A nanobody against a BED-type domain-containing protein from Acanthoscelides obtectus

An arginine sits on a strand of our target, offering a positive charge amid leucines and phenylalanines, with helices alongside. The target is a BED-type domain-containing protein from Acanthoscelides obtectus, and the binder is a nanobody. Every structure and outcome here is computed, and none is measured.

Target sequence: MCLLCNKVLGNDAMKPSKLQDHLRRCHPDKTEKDLKYFQTRRHKEMMMLLISYLQTTHFSIQLDESTLPDNAALLLAFVRFIMNQEIYEELLFARTLITDTKGESIFHVLKDYFIQKAIPLSNIISVATDGAPAMVGRYRGFISYLKQNVSGVLAIH

Starting nanobody: QVQLVESGGGLAKPGGSLRLSCVATGTIDRILLMGWYRQAPGKDRELVAEISMFDGEVYADSVKGRFTISRDDAKNAVYLQMSDLKSEDTAVYYCNIIIRYRVGGHRRLERYWGQGTRVTVSS

Predicted complex (target, then binder):
Amino acid sequence: MCLLCNKVLGNDAMKPSKLQDHLRRCHPDKTEKDLKYFQTRRHKEMMMLLISYLQTTHFSIQLDESTLPDNAALLLAFVRFIMNQEIYEELLFARTLITDTKGESIFHVLKDYFIQKAIPLSNIISVATDGAPAMVGRYRGFISYLKQNVSGVLAIH
Amino acid sequence: QVQLVESGGGLAKPGGSLRLSCVATGTIDRILLMGWYRQAPGKDRELVAEISMFDGEVYADSVKGRFTISRDDAKNAVYLQMSDLKSEDTAVYYCNIIIRYRVGGHRRLERYWGQGTRVTVSS
């Protein structure tokens, strides 16, 4: 949504270059400083629209675990979805893994985020992870916990 | 180089409120996480609150319902609104951010810490 025009813009129109073109054409009195302000606010509005979309549609997730230079573990969660007949991938959230890096803990991190954003876990149709034991372990892996909570979810890797 | 500037610490009475602020300056591509940690005397540093890009929030159990984290991406800032302060909240509070850069076509993650701001809660 463009805050100046109060119009709903498509996902392609929400990209920085499209927003810049819109501002030049429809709001010629705005500067680059004003553009950064609208880009930042538009980005937040876009994520609110993404969350609303995930609440009502099916999508795929990808989980990556990274190690920070100080050896802390960081979980990255990406979503893949189709909108306007195009495939999108967005970083949904990042989270420091404070307690441990076990599959159950990773599952609860995901579940807590989904509860906070009111996204049903059942909207997940597939999940991609690495092959680490914390992810793919038969009884204590993240995928095991996810499958107990989401019927029919496909696991990749 | 990234620098974090913290403010808002100080002395409070039990039941009181403080608002911590932290602003990141320098070459900043994308901030993935912003947060607050604290370290009380004789204790390990612990997470107080952490906010993901797009406002996914997590809190330590000891502060849930009393503290609120928020971020302002236009200012590269993170805030901690502390309410109903208790003596056990006395600690040095550290701002923390995690940034993803692109360097020579490769992505890397860096963590930056503030210098700490003291919060003291006493009668």
């Amino acid at each position: 949504m463009c805050l100046l025009c109060n119009k709903v813009l498509g996902n392609d129109a929400m990209k920085p270059s499209k927003l810049q073109d819109h501002l030049r054409r429809c709001h010629p009195d705005k500067t680059e400083k004003d553009l950064k302000y609208f880009q930042t606010r538009r980005h937040k509005e876009m994520m609110m629209l993404l969350i609303s979309y995930l609440q009502t549609t099916h999508f795929s997730i990808q989980l990556d675990e990274s190690t920070l230079p100080d050896n802390a573990a960081l979980l990255l969660a990406f979503v893949r979805f189709i909108m306007n007949q195009e495939i999108y991938e967005e970083l949904l959230f990042a989270r420091t893994l404070i307690t441990d890096t076990k599959g159950e803990s990773i599952f609860h991190v995901l579940k807590d985020y989904f509860i906070q954003k009111a996204i049903p876990l059942s909207n997940i149709i597939s999940v991609a992870t690495d092959g680490a034991p914390a992810m793919v372990g038969r009884y204590r892996g993240f995928i095991s916990y996810l499958k107990q909570n989401v019927s029919g979810v496909l696991a990749i890797h | 180089q990234v620098q974090l500037v913290e403010s808002g610490g100080g002395l409070a009475k039990p039941g009181g409120s403080l608002r911590l602020s932290c602003v990141a300056t320098g070459t900043i591509d994308r901030i993935l996480l912003m947060g607050w940690y604290r370290q009380a005397p004789g204790k390990d540093r612990e997470l107080v609150a952490e906010i993901s890009m797009f406002d996914g929030e997590v809190y330590a159990d000891s502060v849930k319902g009393r503290f609120t984290i928020s971020r302002d991406d236009a200012k590269n800032a993170v805030y901690l609104q502390m309410s109903d302060l208790k003596s056990e909240d006395t600690a040095v509070y550290y701002c923390n951010i995690i940034i993803r850069y692109r360097v020579g076509g490769h992505r890397r993650l860096e963590r930056y810490w503030g210098q700490g701001t003291r919060v003291t809660v006493s009668s």

Numbering runs sequentially along each chain rather than following an antibody scheme. The arginine is the target's R95. At the start, the binder's E50, in CDR2, forms a salt bridge with it and hydrogen bonds to its neighbor T96. The rest of CDR2 reaches toward the helices, while CDR3 covers the target's L68 and L74. Each variant is compared with the parent sequence, the best design so far. Substitutions are always in the binder.

1. We begin with L33->I in CDR1 and D55->I in CDR2, and the modelled interface deteriorates. I33 keeps the target's A94 and R95 but loses L74. I55 trades a salt bridge with the target's K44 for nonpolar contact with M47, M48 and K117. The binder's S52 also loses its hydrogen bond to the target's A94. Either substitution could be responsible, and neither is kept.

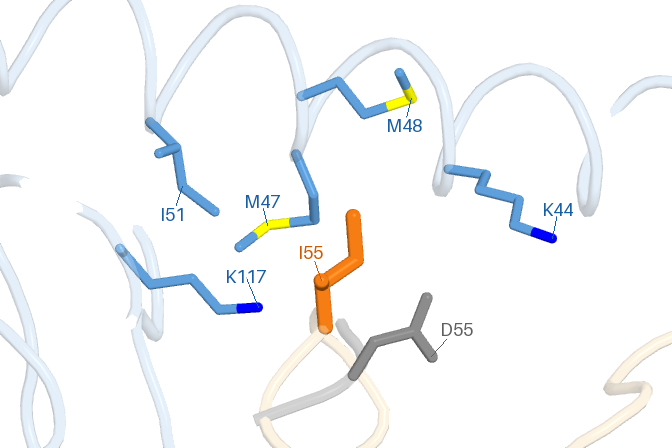
D55->I near the target's K44, M47, M48 and K117, with the old side chain gray, the new one orange and target residues blue. These views use one predicted model apiece and draw its polar contacts as dashes; the text goes by what most predictions agree on, which may be fewer bonds.

2. With F54->T in CDR2, predicted binding is improved. Phenylalanine lay against the target's H43 and M47. Threonine keeps M47, hydrogen bonds to Y113 and the L92 backbone, and adds a backbone hydrogen bond with K117. A small polar residue seems to reach partners that the ring could not use. T54 enters the parent sequence.

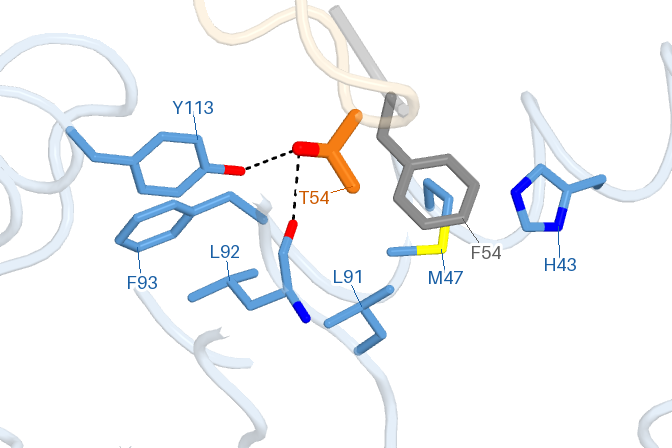
F54->T among the target's H43, M47, L92 and Y113.

3. Next come M53->F in CDR2 and R100->M in CDR3, a pair favored by the calculation. Methionine 53 touched only the target's L91, whereas phenylalanine spreads over L91, L92 and F93, a hydrophobic stretch suited to a ring. Position 100 has no lasting target contact before or after. F53 is the likelier contributor, though it is not tested alone. Both are carried forward.

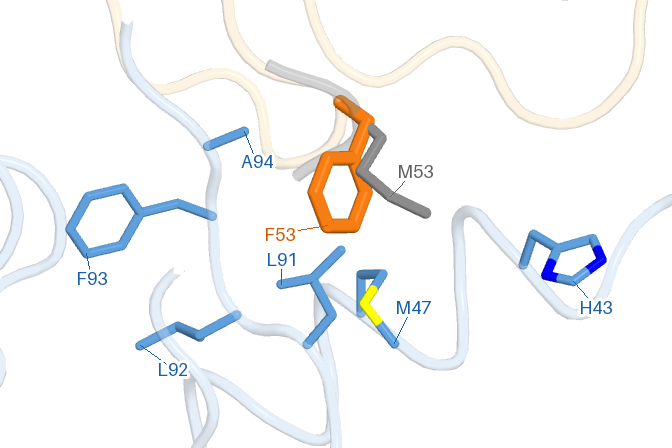
M53->F beside the target's L91, L92 and F93.

4. Combining V58->E in CDR2 with R107->T in CDR3 sharply reduces predicted binding. The variant cannot be placed reliably, so we know only the old contacts: V58 rested against the target's R95, and R107 bridged to D64 while touching L76. We cannot tell which change matters, and the parent sequence stands.

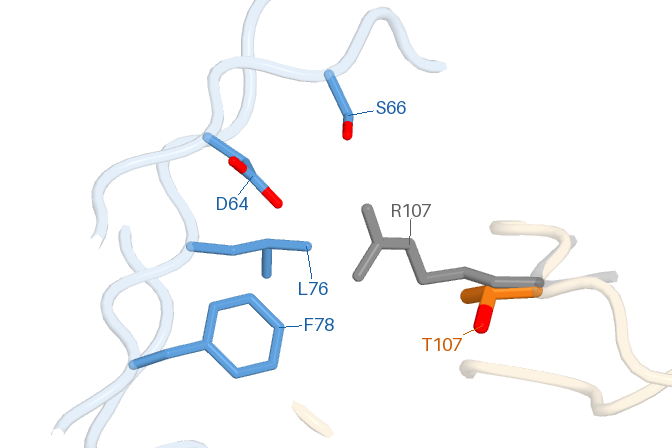
R107->T near the target's D64, L76 and F78, with the variant laid onto the earlier design's pose.

5. The variant with T54->Q and R107->K is predicted to bind far worse. Lysine preserves arginine's contacts with the target's D64 and L76. Glutamine lies against the target's F93 and Y113, but loses M47 and the hydrogen bond to Y113. The binder's E50 also loses its salt bridge to R95. The longer side chain at 54 may displace CDR2, although the pairing leaves that unproven. We keep neither.

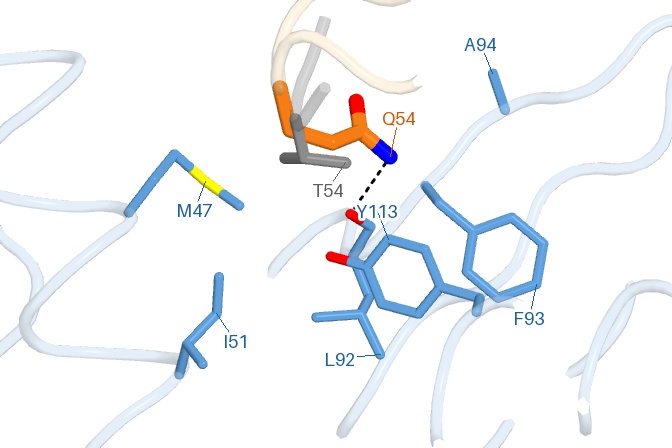
T54->Q among the target's M47, L92, F93 and Y113.

6. L109->F in CDR3 leaves predicted binding essentially unchanged. The ring extends leucine's contact with the target's L74 to S66 and L76. Meanwhile, the binder's R107 leaves the target's D64 and L76 for F78. The gains and losses may simply cancel, and the parent sequence retains leucine.

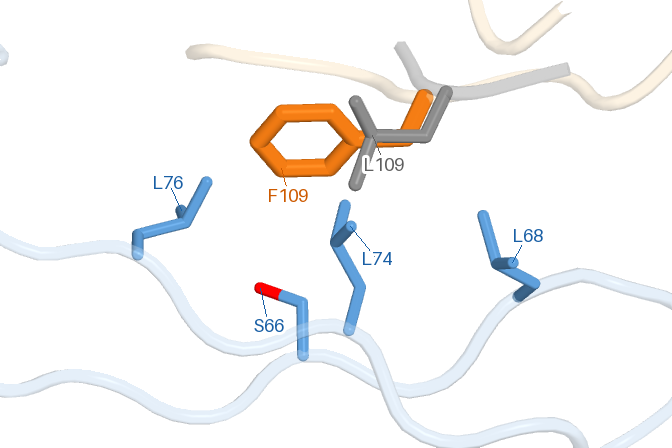
L109->F over the target's S66, L74 and L76.

7. Now take L33->P, S52->N in CDR2, and L109->I, which together are disfavored by the calculation. Proline exchanges the target's R95 for L74 while keeping A94. Asparagine keeps serine's hydrogen bond to the target's A94 backbone and adds one to L92, and I109 still touches L74. The binder's E50 loses its backbone hydrogen bond with R95. No single cause stands out, and all are dropped.

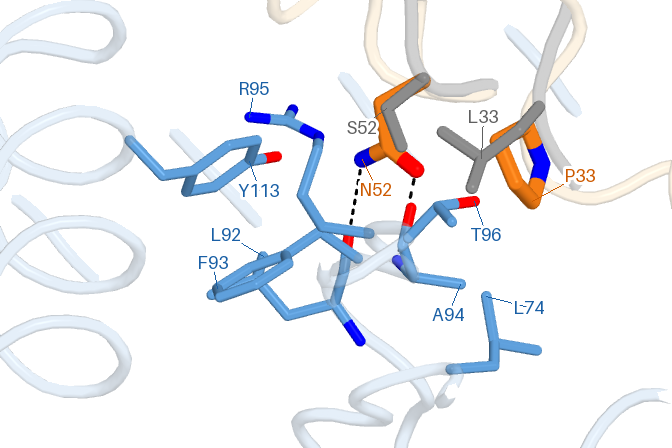
S52->N and L33->P along the target's L74, L92, A94 and R95.

8. Under R30->F in CDR1, the modelled interface deteriorates. Arginine lay against the target's L91, while phenylalanine meets M14 and H43. The binder's E50, S52 and G56 lose hydrogen bonds to the target's A94 and R95, suggesting that the ring's new contacts draw CDR2 away from the strand. R30 stays.

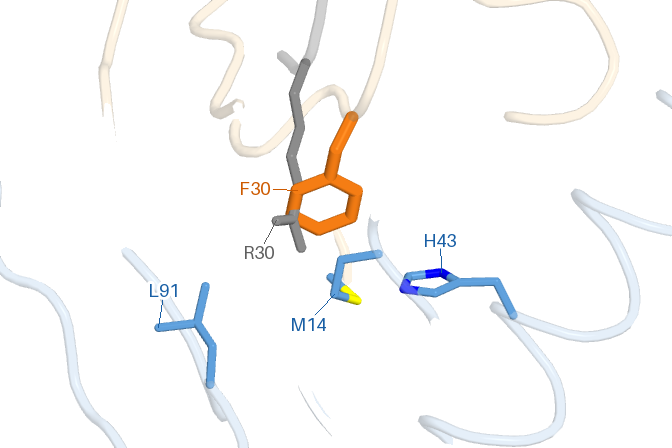
R30->F near the target's M14, H43 and L91.

9. Predicted binding is reduced by E57->K, a charge reversal in CDR2. The backbone hydrogen bond with the target's Q116 survives, but the binder's E50 and G56 lose bonds to R95, including the salt bridge. An added positive charge near that arginine is a plausible cause. Glutamate remains.

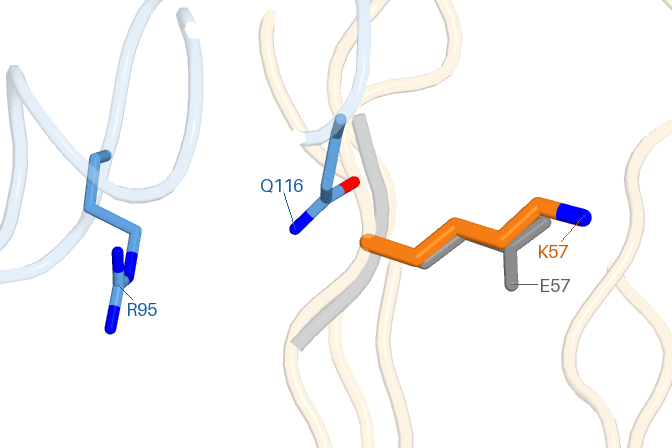
E57->K with the target's R95 and Q116.

10. L32->Y in CDR1 together with S52->Q is strongly disfavored by the calculation. No dependable binding arrangement emerges. Both original residues met the target's A94, leucine by packing and serine by a hydrogen bond to its backbone. Larger replacements may crowd this spot, and neither is retained.

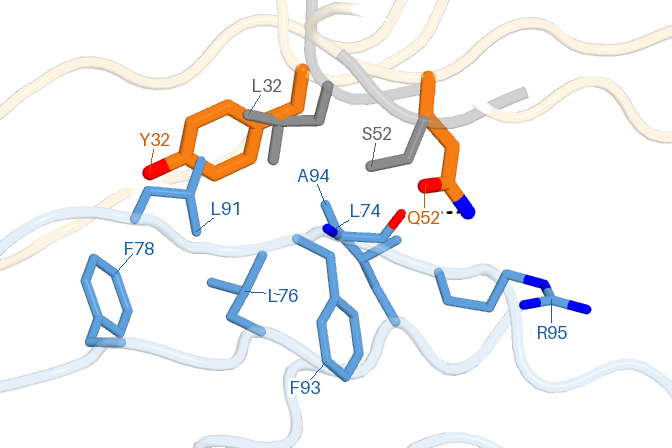
L32->Y and S52->Q near the target's L91, F93, A94 and R95.

11. With S52->D, V58->A and L109->F, the modelled interface improves. Aspartate keeps the hydrogen bond to the target's A94 backbone, alanine still touches R95, and F109 covers S66, L74 and L76. The binder's D55 and framework D73 gain salt bridges to the target's K44. Since L109->F alone was neutral, the benefit probably involves 52, 58 or the combination. All three join the parent sequence.

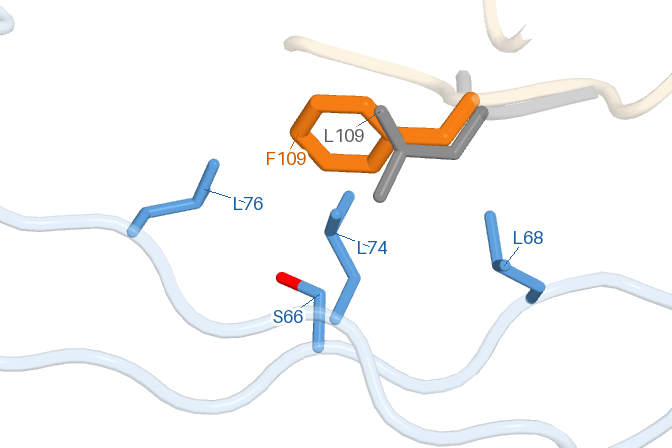
L109->F beside the target's S66, L68, L74 and L76.

12. Pairing L32->Y with R111->Y in CDR3 gives a variant predicted to bind much worse. Y32 touches the target's L91 in place of A94. Y111 lies against the target's L68 and P69, giving up arginine's salt bridge to D70. Either the added bulk or the lost charge pair could be costly, and both substitutions are discarded.

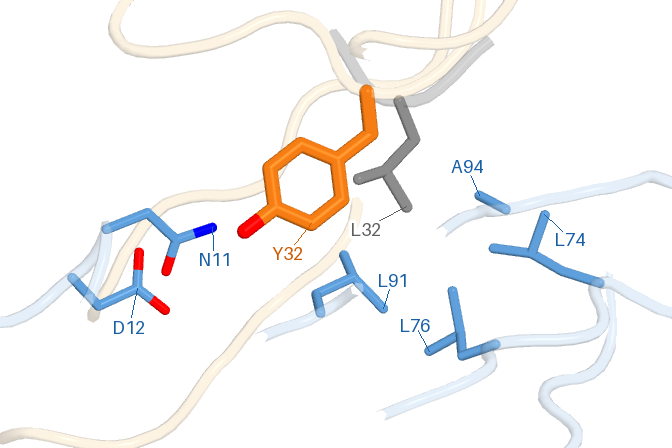
L32->Y near the target's L74, L76, L91 and A94.

13. For T54->S with D55->K, predicted binding is about the same. Serine keeps the hydrogen bonds with the target's Y113 and K117 but loses contact with M47 and I51. K55 puts like charges together at the target's K44, and the binder's D73 loses its bridge there too. Those salt bridges therefore look dispensable. The parent sequence is unchanged.

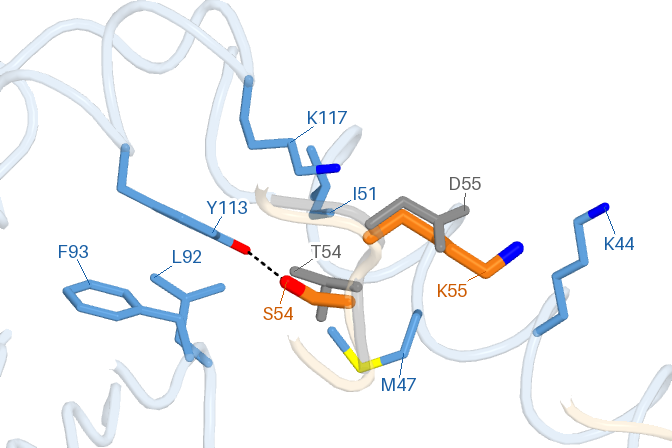
T54->S and D55->K among the target's K44, M47, Y113 and K117.

14. The modelled interface deteriorates markedly with L32->Y, F53->D and R107->D. Y32 gains contact with the target's L91 and F93, but D53 abandons M47, L91 and F93 for H43, and D107 only grazes F78. The binder's D52 takes over the R95 salt bridge from E50 and loses its bond to A94. A charge seems a poor match for the hydrophobic patch at 53, though the effects cannot be separated. None is kept.

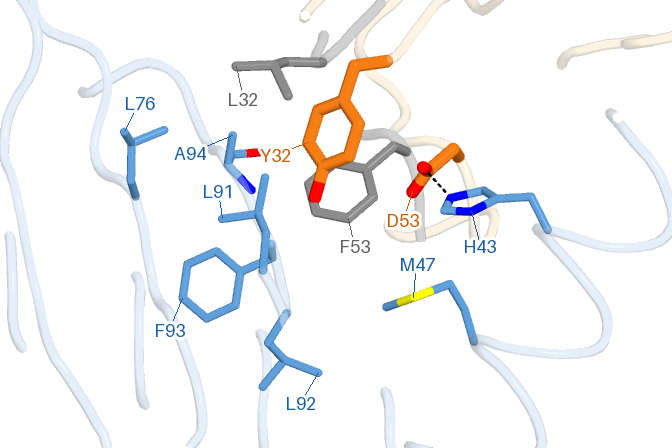
F53->D and L32->Y near the target's H43, M47, L91, F93 and A94.

15. L33->W greatly reduces predicted binding. Leucine fitted against the target's A94 and R95, whereas tryptophan touches T96 instead. The binder's E50 and G56 lose bonds to R95. The large ring probably does not fit the space leucine occupied, so L33 stays.

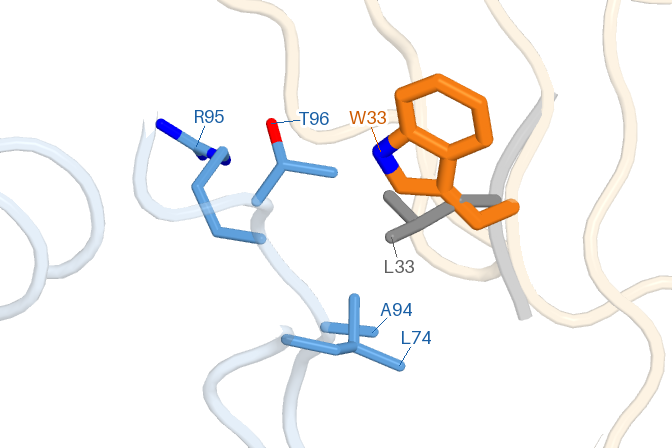
L33->W beside the target's A94, R95 and T96.

16. With D52->I, the variant is predicted to bind far worse. Isoleucine touches the target's A94 but has no polar group for its backbone. The nanobody shifts, its L33 leaving the target's A94 and R95, and its framework L47 leaving the target's I98. A small polar side chain here apparently helps position the binder. D52 is retained.

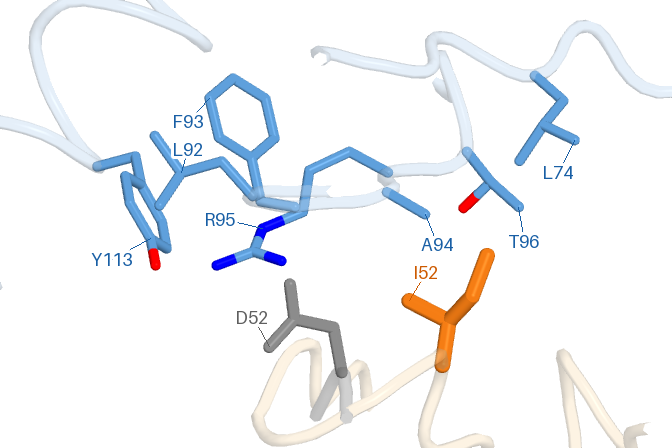
D52->I against the target's F93, A94 and R95.

17. The calculation strongly disfavors F53->W with T54->D. Tryptophan keeps the target's L91 but exchanges M47 and F93 for H43. D54 retains the hydrogen bonds with the target's Y113 and K117 while losing I51. The binder's D52 again leaves A94 and replaces E50 at R95. An oversized ring or the extra charge may rearrange the loop, and we keep neither.

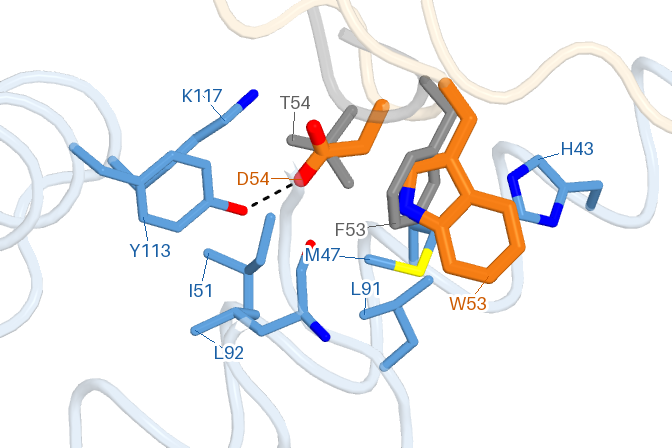
F53->W and T54->D among the target's H43, M47, L91 and Y113.

18. L33->I on its own makes no appreciable difference to predicted binding. Isoleucine, like leucine, contacts the target's A94 and R95. The binder's E50 and G56 lose bonds to R95, so those losses cannot by themselves explain the earlier setbacks. The result also points toward D55->I in variant 1, although the parent sequence differed there. Leucine stays.

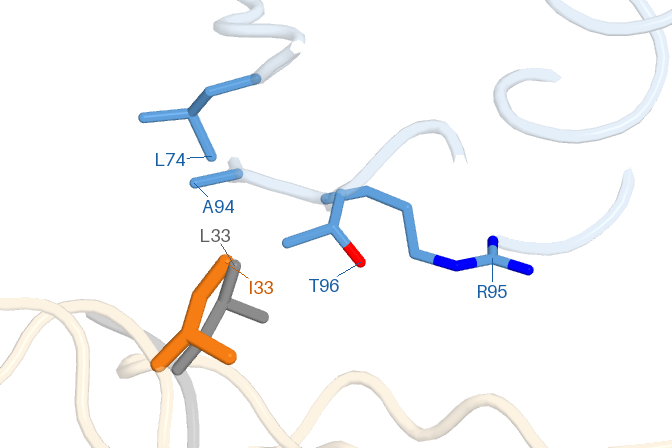
L33->I beside the target's L74, A94 and R95.

The best design overall is variant 11, which carries S52->D, M53->F, F54->T, V58->A, R100->M and L109->F. It is predicted to bind far better than the starting nanobody, and its interface is modelled with confidence.

Final nanobody: QVQLVESGGGLAKPGGSLRLSCVATGTIDRILLMGWYRQAPGKDRELVAEIDFTDGEAYADSVKGRFTISRDDAKNAVYLQMSDLKSEDTAVYYCNIIIMYRVGGHRRFERYWGQGTRVTVSS

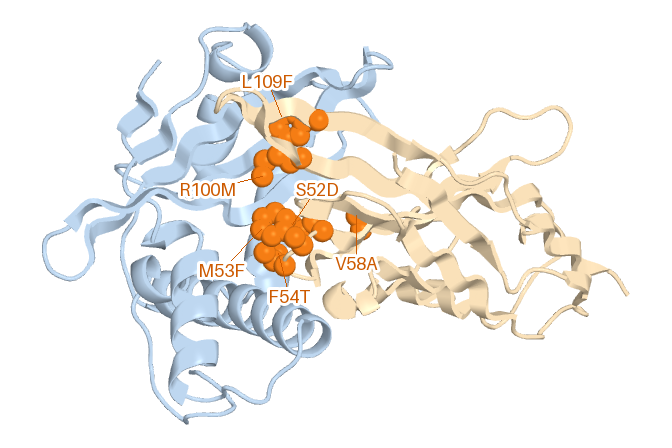
The final complex, with the target pale blue, the binder pale orange and side chains that differ from the start as orange spheres.

What does this target want? The predictions favor a binder whose CDR2 follows the strand from the target's L91 to T96. That means a small polar residue at binder position 52 for the A94 backbone, phenylalanine at 53 for M47, L91 and F93, and threonine or serine at 54 for Y113. Around the target's R95, they favor a medium aliphatic residue at 33, a small nonpolar one at 58, and glutamate at 57. E50 is present throughout and never substituted.

In CDR3, leucine or phenylalanine at 109 serves against the target's L74, and the best design keeps the binder's R107 and R111 facing the target's F78 and D70. The charge at 55 appears negotiable.

The predictions argue against phenylalanine at 30 or 54, tryptophan at 33, isoleucine at 52 and lysine at 57. Tyrosine at 32 and aspartate or tryptophan at 53 are also suspect, though they appear only alongside other substitutions. Along this strand, the calculation tends to favor a close fit over added bulk.